Designing a nanobody against a Bacillus RNase A-like protein

The surface this nanobody covers, on an RNase A-like domain-containing protein from Bacillus, consists of a helix bearing acidic and hydrophobic side chains and a neighbouring stretch of strand and loop. All structures and binding outcomes here come from computation, not measurement.

Target sequence: VPGGGLGAHEARGGHLLERHVGKTDEELLQRLESDTRITGASTFTDRATAENIANNVLNNPRNQELIQNWLNNSRNNRPLALPYSGNEIIGRGIQRGSTTIEEMTNAKIILKKDANGKFILTGYPN

Starting nanobody: QVQLQESGGGLEQPGGSLRLSCATSGVTGIIYSNGWYRQAPGKQRELVATFIIGGKIKYADFVEGRFTISRDNAKNTVYLQMNGLRPEDTAVYYCHALIFLEGGRKAENYWGQGTQVTVSS

Predicted structure:
Amino acid sequence: VPGGGLGAHEARGGHLLERHVGKTDEELLQRLESDTRITGASTFTDRATAENIANNVLNNPRNQELIQNWLNNSRNNRPLALPYSGNEIIGRGIQRGSTTIEEMTNAKIILKKDANGKFILTGYPN
Amino acid sequence: QVQLQESGGGLEQPGGSLRLSCATSGVTGIIYSNGWYRQAPGKQRELVATFIIGGKIKYADFVEGRFTISRDNAKNTVYLQMNGLRPEDTAVYYCHALIFLEGGRKAENYWGQGTQVTVSS
Repeated sequence: VPGGGLGAHEARGGHLLERHVGKTDEELLQRLESDTRITGASTFTDRATAENIANNVLNNPRNQELIQNWLNNSRNNRPLALPYSGNEIIGRGIQRGSTTIEEMTNAKIILKKDANGKFILTGYPN
Repeated sequence: QVQLQESGGGLEQPGGSLRLSCATSGVTGIIYSNGWYRQAPGKQRELVATFIIGGKIKYADFVEGRFTISRDNAKNTVYLQMNGLRPEDTAVYYCHALIFLEGGRKAENYWGQGTQVTVSS
């Protein structure tokens, strides 16, 4: 994963590993209830899967163009959301109001920028 | 398998009190919520109070601080302390649980048999 791996991004203030890797069904349900601001709770199956998805998203040439344009726009400090679409199960989750924990094949990687450049703020299956 | 057994209903005067109990057994999995619903004649079943996973509690607005839900985890029992009873509280009170069974990822509803609460002037 560009930028020194998911651990390096986490050290800068990201929470992908802490919130979205290897979570149990109970942890997903508890998070959904404890944080009333989120619309769902999900987890990548394991760290290897999360790293593979983040690596795929960040090395995608179209995404690299989007990232460069975002970095060059000094007036836009909003996080950048980058989608991933796939055919294989990469995680699972539950949406608020649902009674079903579902397997998931898609994901998002969310970037944030600061004075030191960009980092992965978070990412999750969807 | 999963069983919910209610007790404690009865006849009371306005302003009186009752304590309902619900013992659960046979649970394998994750209890998402466990609490009380009620149904008056000719009305739909409605939430009264429930525990939600993580220890959160939810009360219906009509409770207005008169009822208190509690639990004794050692006895697998949830209680509803009902104070300041009013004639409009007259209903069958049902214990309810929403459970993700072990090995499944779909929540299932479980209901007790119901216990009658009657408040008369």

Numbering runs sequentially along each chain, not by an antibody scheme. Every swap is in the binder, and each mutant is built on and compared with the template, the best design so far.

1. Problem: Binder Lys56 hydrogen-bonds to the backbone of target Glu33, while binder Phe100 rests on target Leu29, Thr99 and Ile101. Binder Arg105 forms a salt bridge with target Asp25 and grips Ile101 through packing and a backbone hydrogen bond. What does Lys56→Asn + Phe100→Trp + Arg105→Lys do?

Solution: Predicted binding is greatly reduced, and no reliable complex emerges. Lysine keeps the charge but lacks arginine's broad guanidinium group, and tryptophan needs extra room; any of the swaps could be responsible.

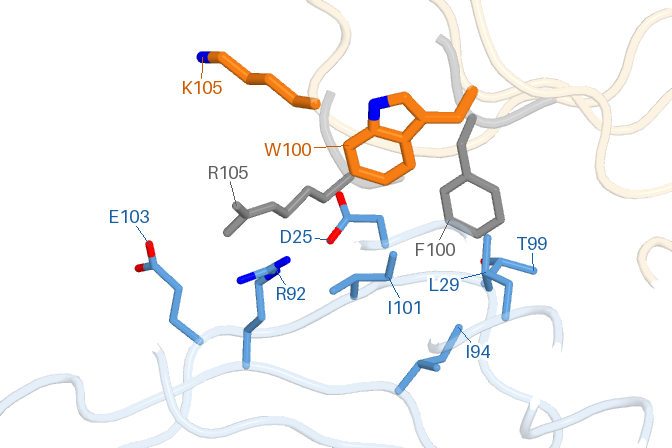
Arg105→Lys and Phe100→Trp are overlaid on the template's pose, old side chains gray and new ones orange, with target residues including Asp25, Leu29 and Ile101 in blue. Here and below, any dashes link polar atoms that lie close in one sampled model; some don't hold up in repeat predictions, and the text doesn't count them.

2. Problem: Binder Ile52 lies against target Glu33, binder Glu102 has no lasting partner, and binder Ala107 touches target Thr99 and hydrogen-bonds to it, backbone to backbone. How does Ile52→Asp + Glu102→Tyr + Ala107→Gly fare?

Solution: The combination is predicted to boost binding greatly and becomes the template. Asp52 grazes target Arg96, Tyr102 settles against target Glu26, and Gly107 keeps the backbone bond. As the pose shifts, binder Tyr32 leaves target Glu33 to pack on Ile94 and bond with the Gln95 and Gly97 backbones, and binder Ile53 loses target Gln30. Removing a negative charge near the acidic helix may help, as may Tyr32's new seat, but no swap can be credited individually.

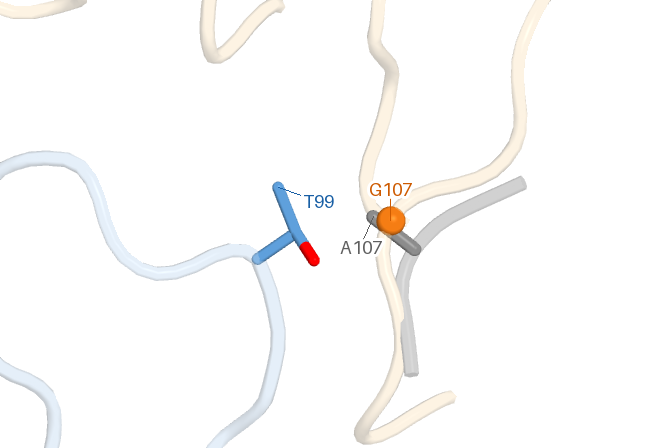
Ala107→Gly is shown beside target Thr99.

3. Problem: Binder Tyr32 now contacts target Leu29, Ile94 and Ser98 and bonds to the loop's backbone. Binder Gly54 skims target Leu32, Glu33, Thr36 and Arg96, and binder Gly107 pairs with target Thr99. What follows from Tyr32→Glu + Gly54→Ala + Gly107→Leu?

Solution: Predicted binding falls sharply, with no dependable pose. Glutamate may suit the ring's hydrophobic neighbours poorly, and either glycine site may lack room for a side chain.

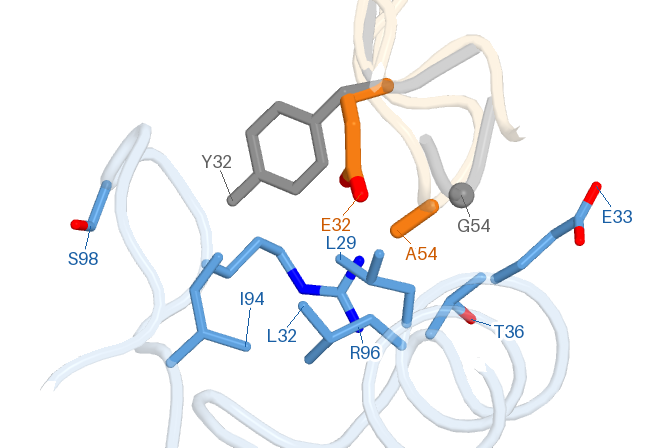
Tyr32→Glu and Gly54→Ala are laid onto the template's pose near target Leu29, Glu33 and Ile94.

4. Problem: Binder Lys106 only brushes target Thr99 and Thr100. What is the effect of Lys106→Arg?

Solution: This swap alone is predicted to diminish binding severely, and the complex cannot be placed with confidence. The charge is conserved, and such faint contacts do not explain the loss.

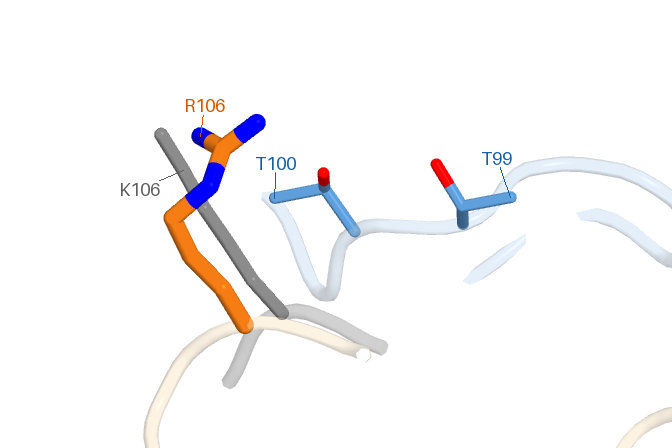
Lys106→Arg is overlaid on the template's pose beside target Thr99 and Thr100.

5. Problem: Binder Gly54 sits by the end of the target helix, binder Tyr102 leans on target Glu26, and binder Arg105 holds target Asp25 and Ile101. What comes of Gly54→Phe + Tyr102→Arg + Arg105→Lys?

Solution: Predicted binding is much reduced, and the pose is uncertain. Arginine might seem a natural partner for Glu26, but any benefit could be hidden by crowding at 54 or the change at 105.

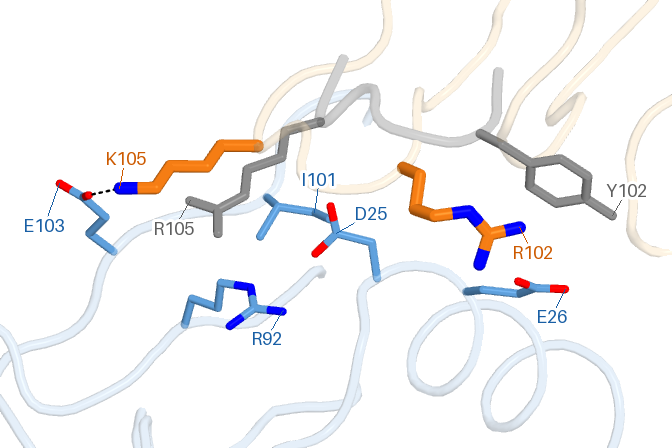
Arg105→Lys and Tyr102→Arg appear with target Asp25, Glu26 and Ile101.

6. Problem: Binder Ile53 nestles against target Leu29, Leu32 and Glu33, next to binder Gly54, while binder Gly107 bonds to target Thr99. How does Ile53→Leu + Gly54→Val + Gly107→Phe compare?

Solution: It is predicted to diminish binding substantially. In a shifted pose, Leu53 touches target Leu29 and Gln30, Val54 meets Glu33, and Phe107 covers Leu29 and Thr99, keeping its backbone bond. Binder Tyr32 gives up target Ile94 and Gln95 for Glu33, which now also lies near the like-charged binder Asp52. The added bulk seems to push the nanobody out of its better seat.

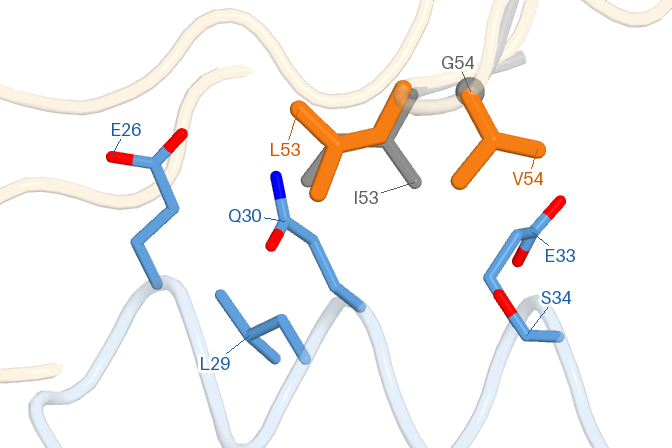
Ile53→Leu and Gly54→Val are shown near target Leu29, Gln30 and Glu33, with the old binder laid onto the new pose.

7. Problem: Binder Arg105, Lys106 and Gly107 run alongside target Thr99 to Ile101, with the arginine reaching target Asp25. What happens with Arg105→Asp + Lys106→Ser + Gly107→Gln?

Solution: Predicted binding drops steeply, leaving no trustworthy pose. Aspartate would face Asp25 with the same charge, a plausible cause, although the other swaps may contribute.

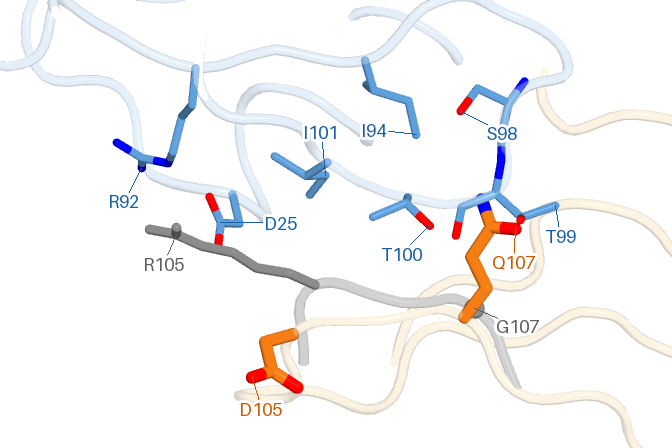
Arg105→Asp and Gly107→Gln are overlaid on the template's pose near target Asp25, Thr99 and Ile101.

8. Problem: Binder Ile53 occupies a patch formed by target Leu29, Leu32 and Glu33. What does Ile53→Tyr change?

Solution: Predicted binding is heavily reduced, and no clear binding mode remains. Together with the leucine in mutant 6, this suggests a site that favors isoleucine's compact, branched shape.

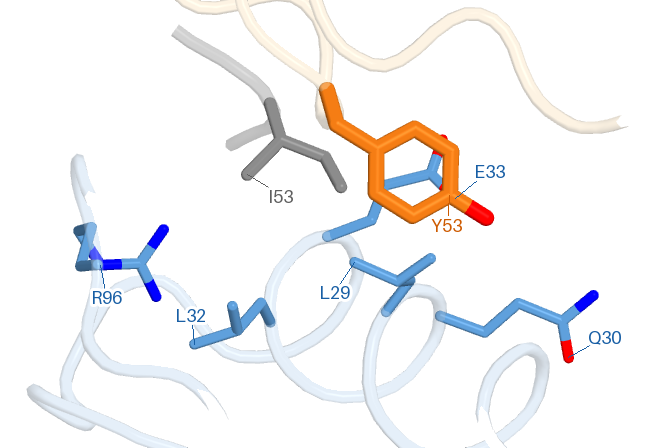
Ile53→Tyr is drawn with target Leu29, Leu32 and Glu33.

9. Problem: The ring of binder Tyr102 rests on target Glu26. How does Tyr102→Trp perform?

Solution: The swap is predicted to diminish binding. Trp102 still lies on Glu26, but binder Ile30 loses its own contact with that residue, so the larger ring may gain its place at a neighbour's expense.

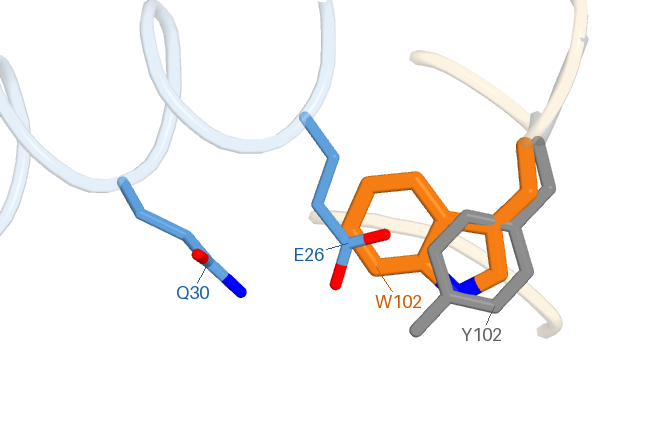
Tyr102→Trp appears beside target Glu26 and Gln30.

10. Problem: Binder Arg105 pairs with target Asp25 and lies along target Ile101, but is also near the positive target Arg92. What results from Arg105→Phe?

Solution: Predicted binding is far lower, without a convincing pose. Phenylalanine removes the like-charge encounter but cannot form a salt bridge. Since lysine also appears only in mutants that fare poorly, arginine's reach and shape may matter along with its charge.

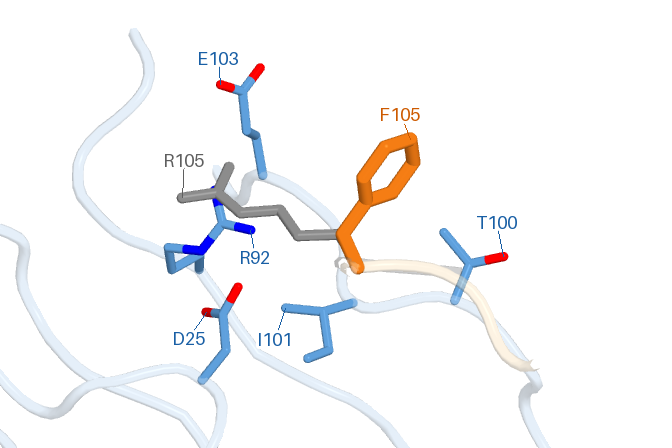
Arg105→Phe is shown among target Asp25, Arg92, Ile101 and Glu103.

11. Problem: Binder Phe100 spans target Leu29, Ile94 and Thr99 to Ile101, while binder Tyr102 and Arg105 meet target Glu26 and Asp25, respectively. Where does Phe100→Ile + Tyr102→Lys + Arg105→Lys lead?

Solution: These swaps are predicted to diminish binding drastically, and the docking is unresolved. Isoleucine may be too small to link helix and loop, but its effect cannot be separated from those of the lysines.

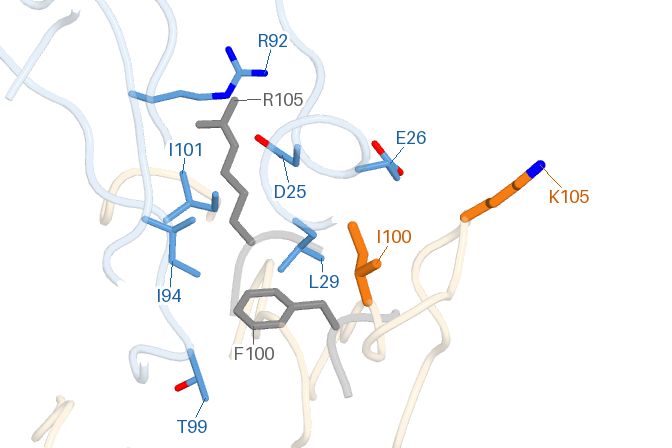
Phe100→Ile and Arg105→Lys are drawn with target Asp25, Leu29, Ile94 and Ile101.

12. Problem: Binder Tyr32 and Phe100 both touch target Leu29 and Ile94, and binder Asp52 is in glancing contact with target Arg96. What about Tyr32→Trp + Asp52→Phe + Phe100→Val?

Solution: Predicted binding suffers a large loss, and no credible complex forms. Tryptophan lacks tyrosine's hydroxyl and valine covers less surface than phenylalanine, so the central fit may be spoiled.

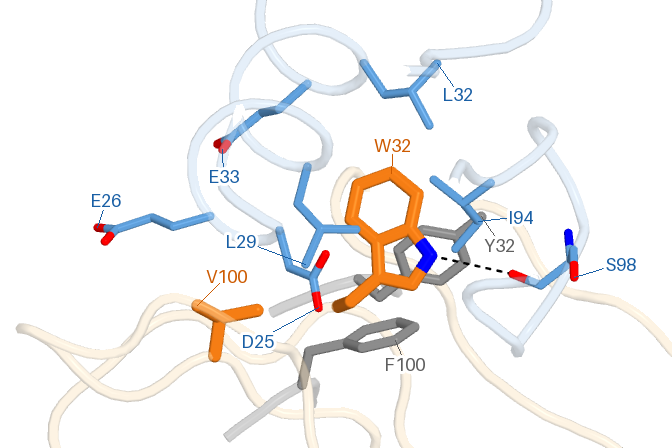
Tyr32→Trp and Phe100→Val appear near target Leu29, Ile94 and Ser98.

13. Problem: Binder Gly104, in CDR3, makes no persistent contact with the target. What does Gly104→Ser bring?

Solution: Predicted binding is improved, and this mutant becomes the template. Ser104 has no steady target partner either, so contacts do not account for the gain. Serine is less flexible than glycine and might steady the loop that presents binder Arg105.

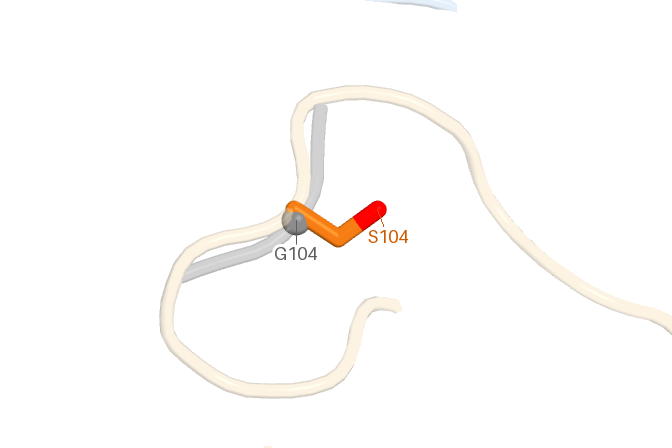
Gly104→Ser is shown, with no target residue close enough to be drawn.

14. Problem: In the current pose, binder Lys56 has no regular partner on the target. How does Lys56→Ile turn out?

Solution: Predicted binding is essentially unchanged, so the template keeps its lysine. Ile56 reaches target Thr36, and binder Asp52 gains a salt bridge with target Arg96. These contacts at the rim apparently add little overall.

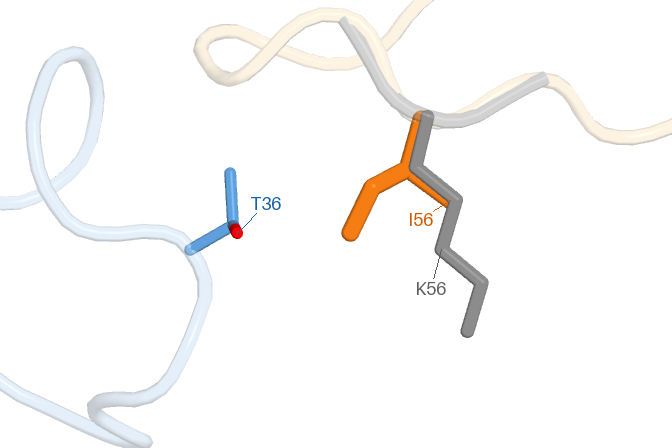
Lys56→Ile is drawn beside target Thr36.

15. Problem: Binder Tyr32 bonds to the backbones of target Gln95, Gly97 and Ser98, binder Gly54 skirts the target helix, and binder Phe100 links helix and loop. What is the outcome of Tyr32→Phe + Gly54→Leu + Phe100→Tyr?

Solution: Predicted binding is reduced. Phe32 lies on target Leu29 and Glu33 without the loop bonds, and Leu54 meets target Gln30, Glu33 and Ser34. Tyr100 bonds to the target Thr99 backbone but loses Ile94, Thr100 and Ile101, while binder Asp52 comes near the like-charged Glu33. The missing hydroxyl at 32 is a likely contributor, though it is not tested alone.

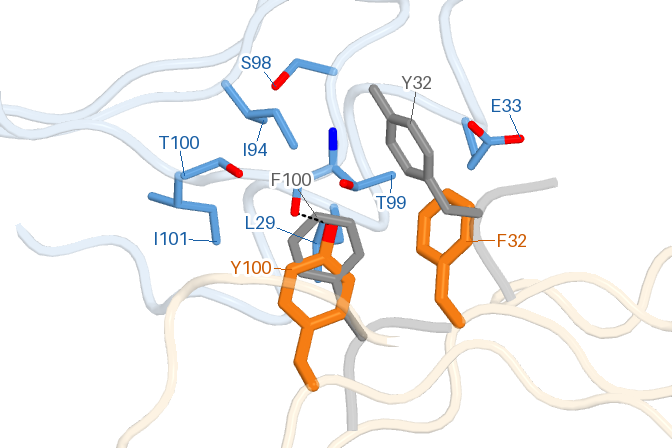
Phe100→Tyr and Tyr32→Phe are shown with target Leu29, Glu33, Ile94 and Thr99.

16. Problem: Binder Tyr32 and Phe100 share target Leu29 and Ile94, and binder Arg105 forms salt bridges with both Asp25 and Glu103 of the target in this template. What does Tyr32→Trp + Phe100→Trp + Arg105→Asn give?

Solution: The mutant is predicted to diminish binding markedly and finds no reliable pose. The tryptophans may crowd one another, and short, neutral asparagine cannot replace the salt bridges.

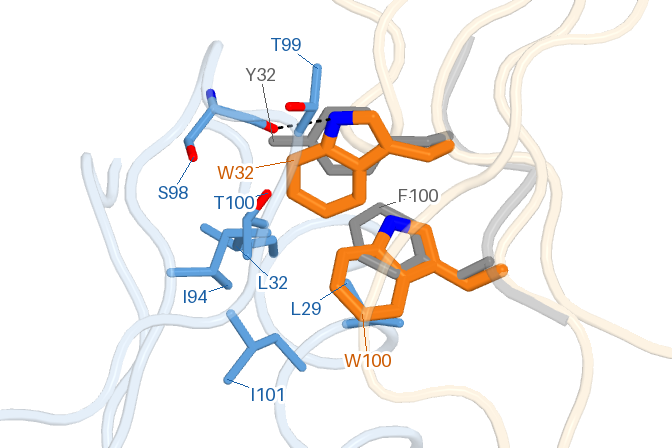
Tyr32→Trp and Phe100→Trp appear near target Leu29, Ile94 and Ile101.

The best design is mutant 13, carrying Ile52→Asp + Glu102→Tyr + Gly104→Ser + Ala107→Gly. Its interface is modelled with confidence, and its predicted binding is greatly improved over the start.

Final nanobody: QVQLQESGGGLEQPGGSLRLSCATSGVTGIIYSNGWYRQAPGKQRELVATFDIGGKIKYADFVEGRFTISRDNAKNTVYLQMNGLRPEDTAVYYCHALIFLYGSRKGENYWGQGTQVTVSS

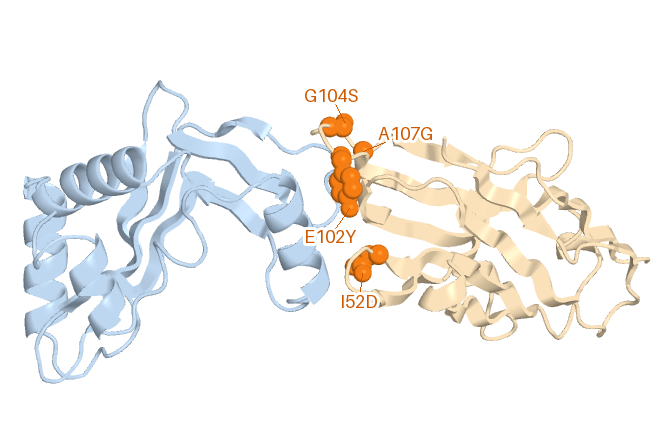
The final complex shows the target in pale blue and the binder in pale orange, with side chains that differ from the start as orange spheres.

For this target, the predictions favor a binder that holds the helix and the neighbouring loop together. Binder Tyr32 and Phe100 supply aromatic rings against target Leu29 and Ile94, with the tyrosine also bonding to the loop's backbone. Compact hydrophobic side chains, binder Ile30 and Ile53, cover the helix, and binder Tyr102 suits target Glu26 better than tryptophan does. Binder Arg105 offers a long, positive side chain to target Asp25 and Glu103, while the backbones of binder residues 105 and 107 pair with target Ile101 and Thr99.

The predictions also favor serine at binder position 104, lysine at 106 and, on evidence from combined swaps only, glycine at 54 and 107. They argue against replacing Arg105, enlarging the rings at 32, 100 or 102, putting a ring at 53, or adding contacts at the rim that cost Tyr32 its hold on the target loop.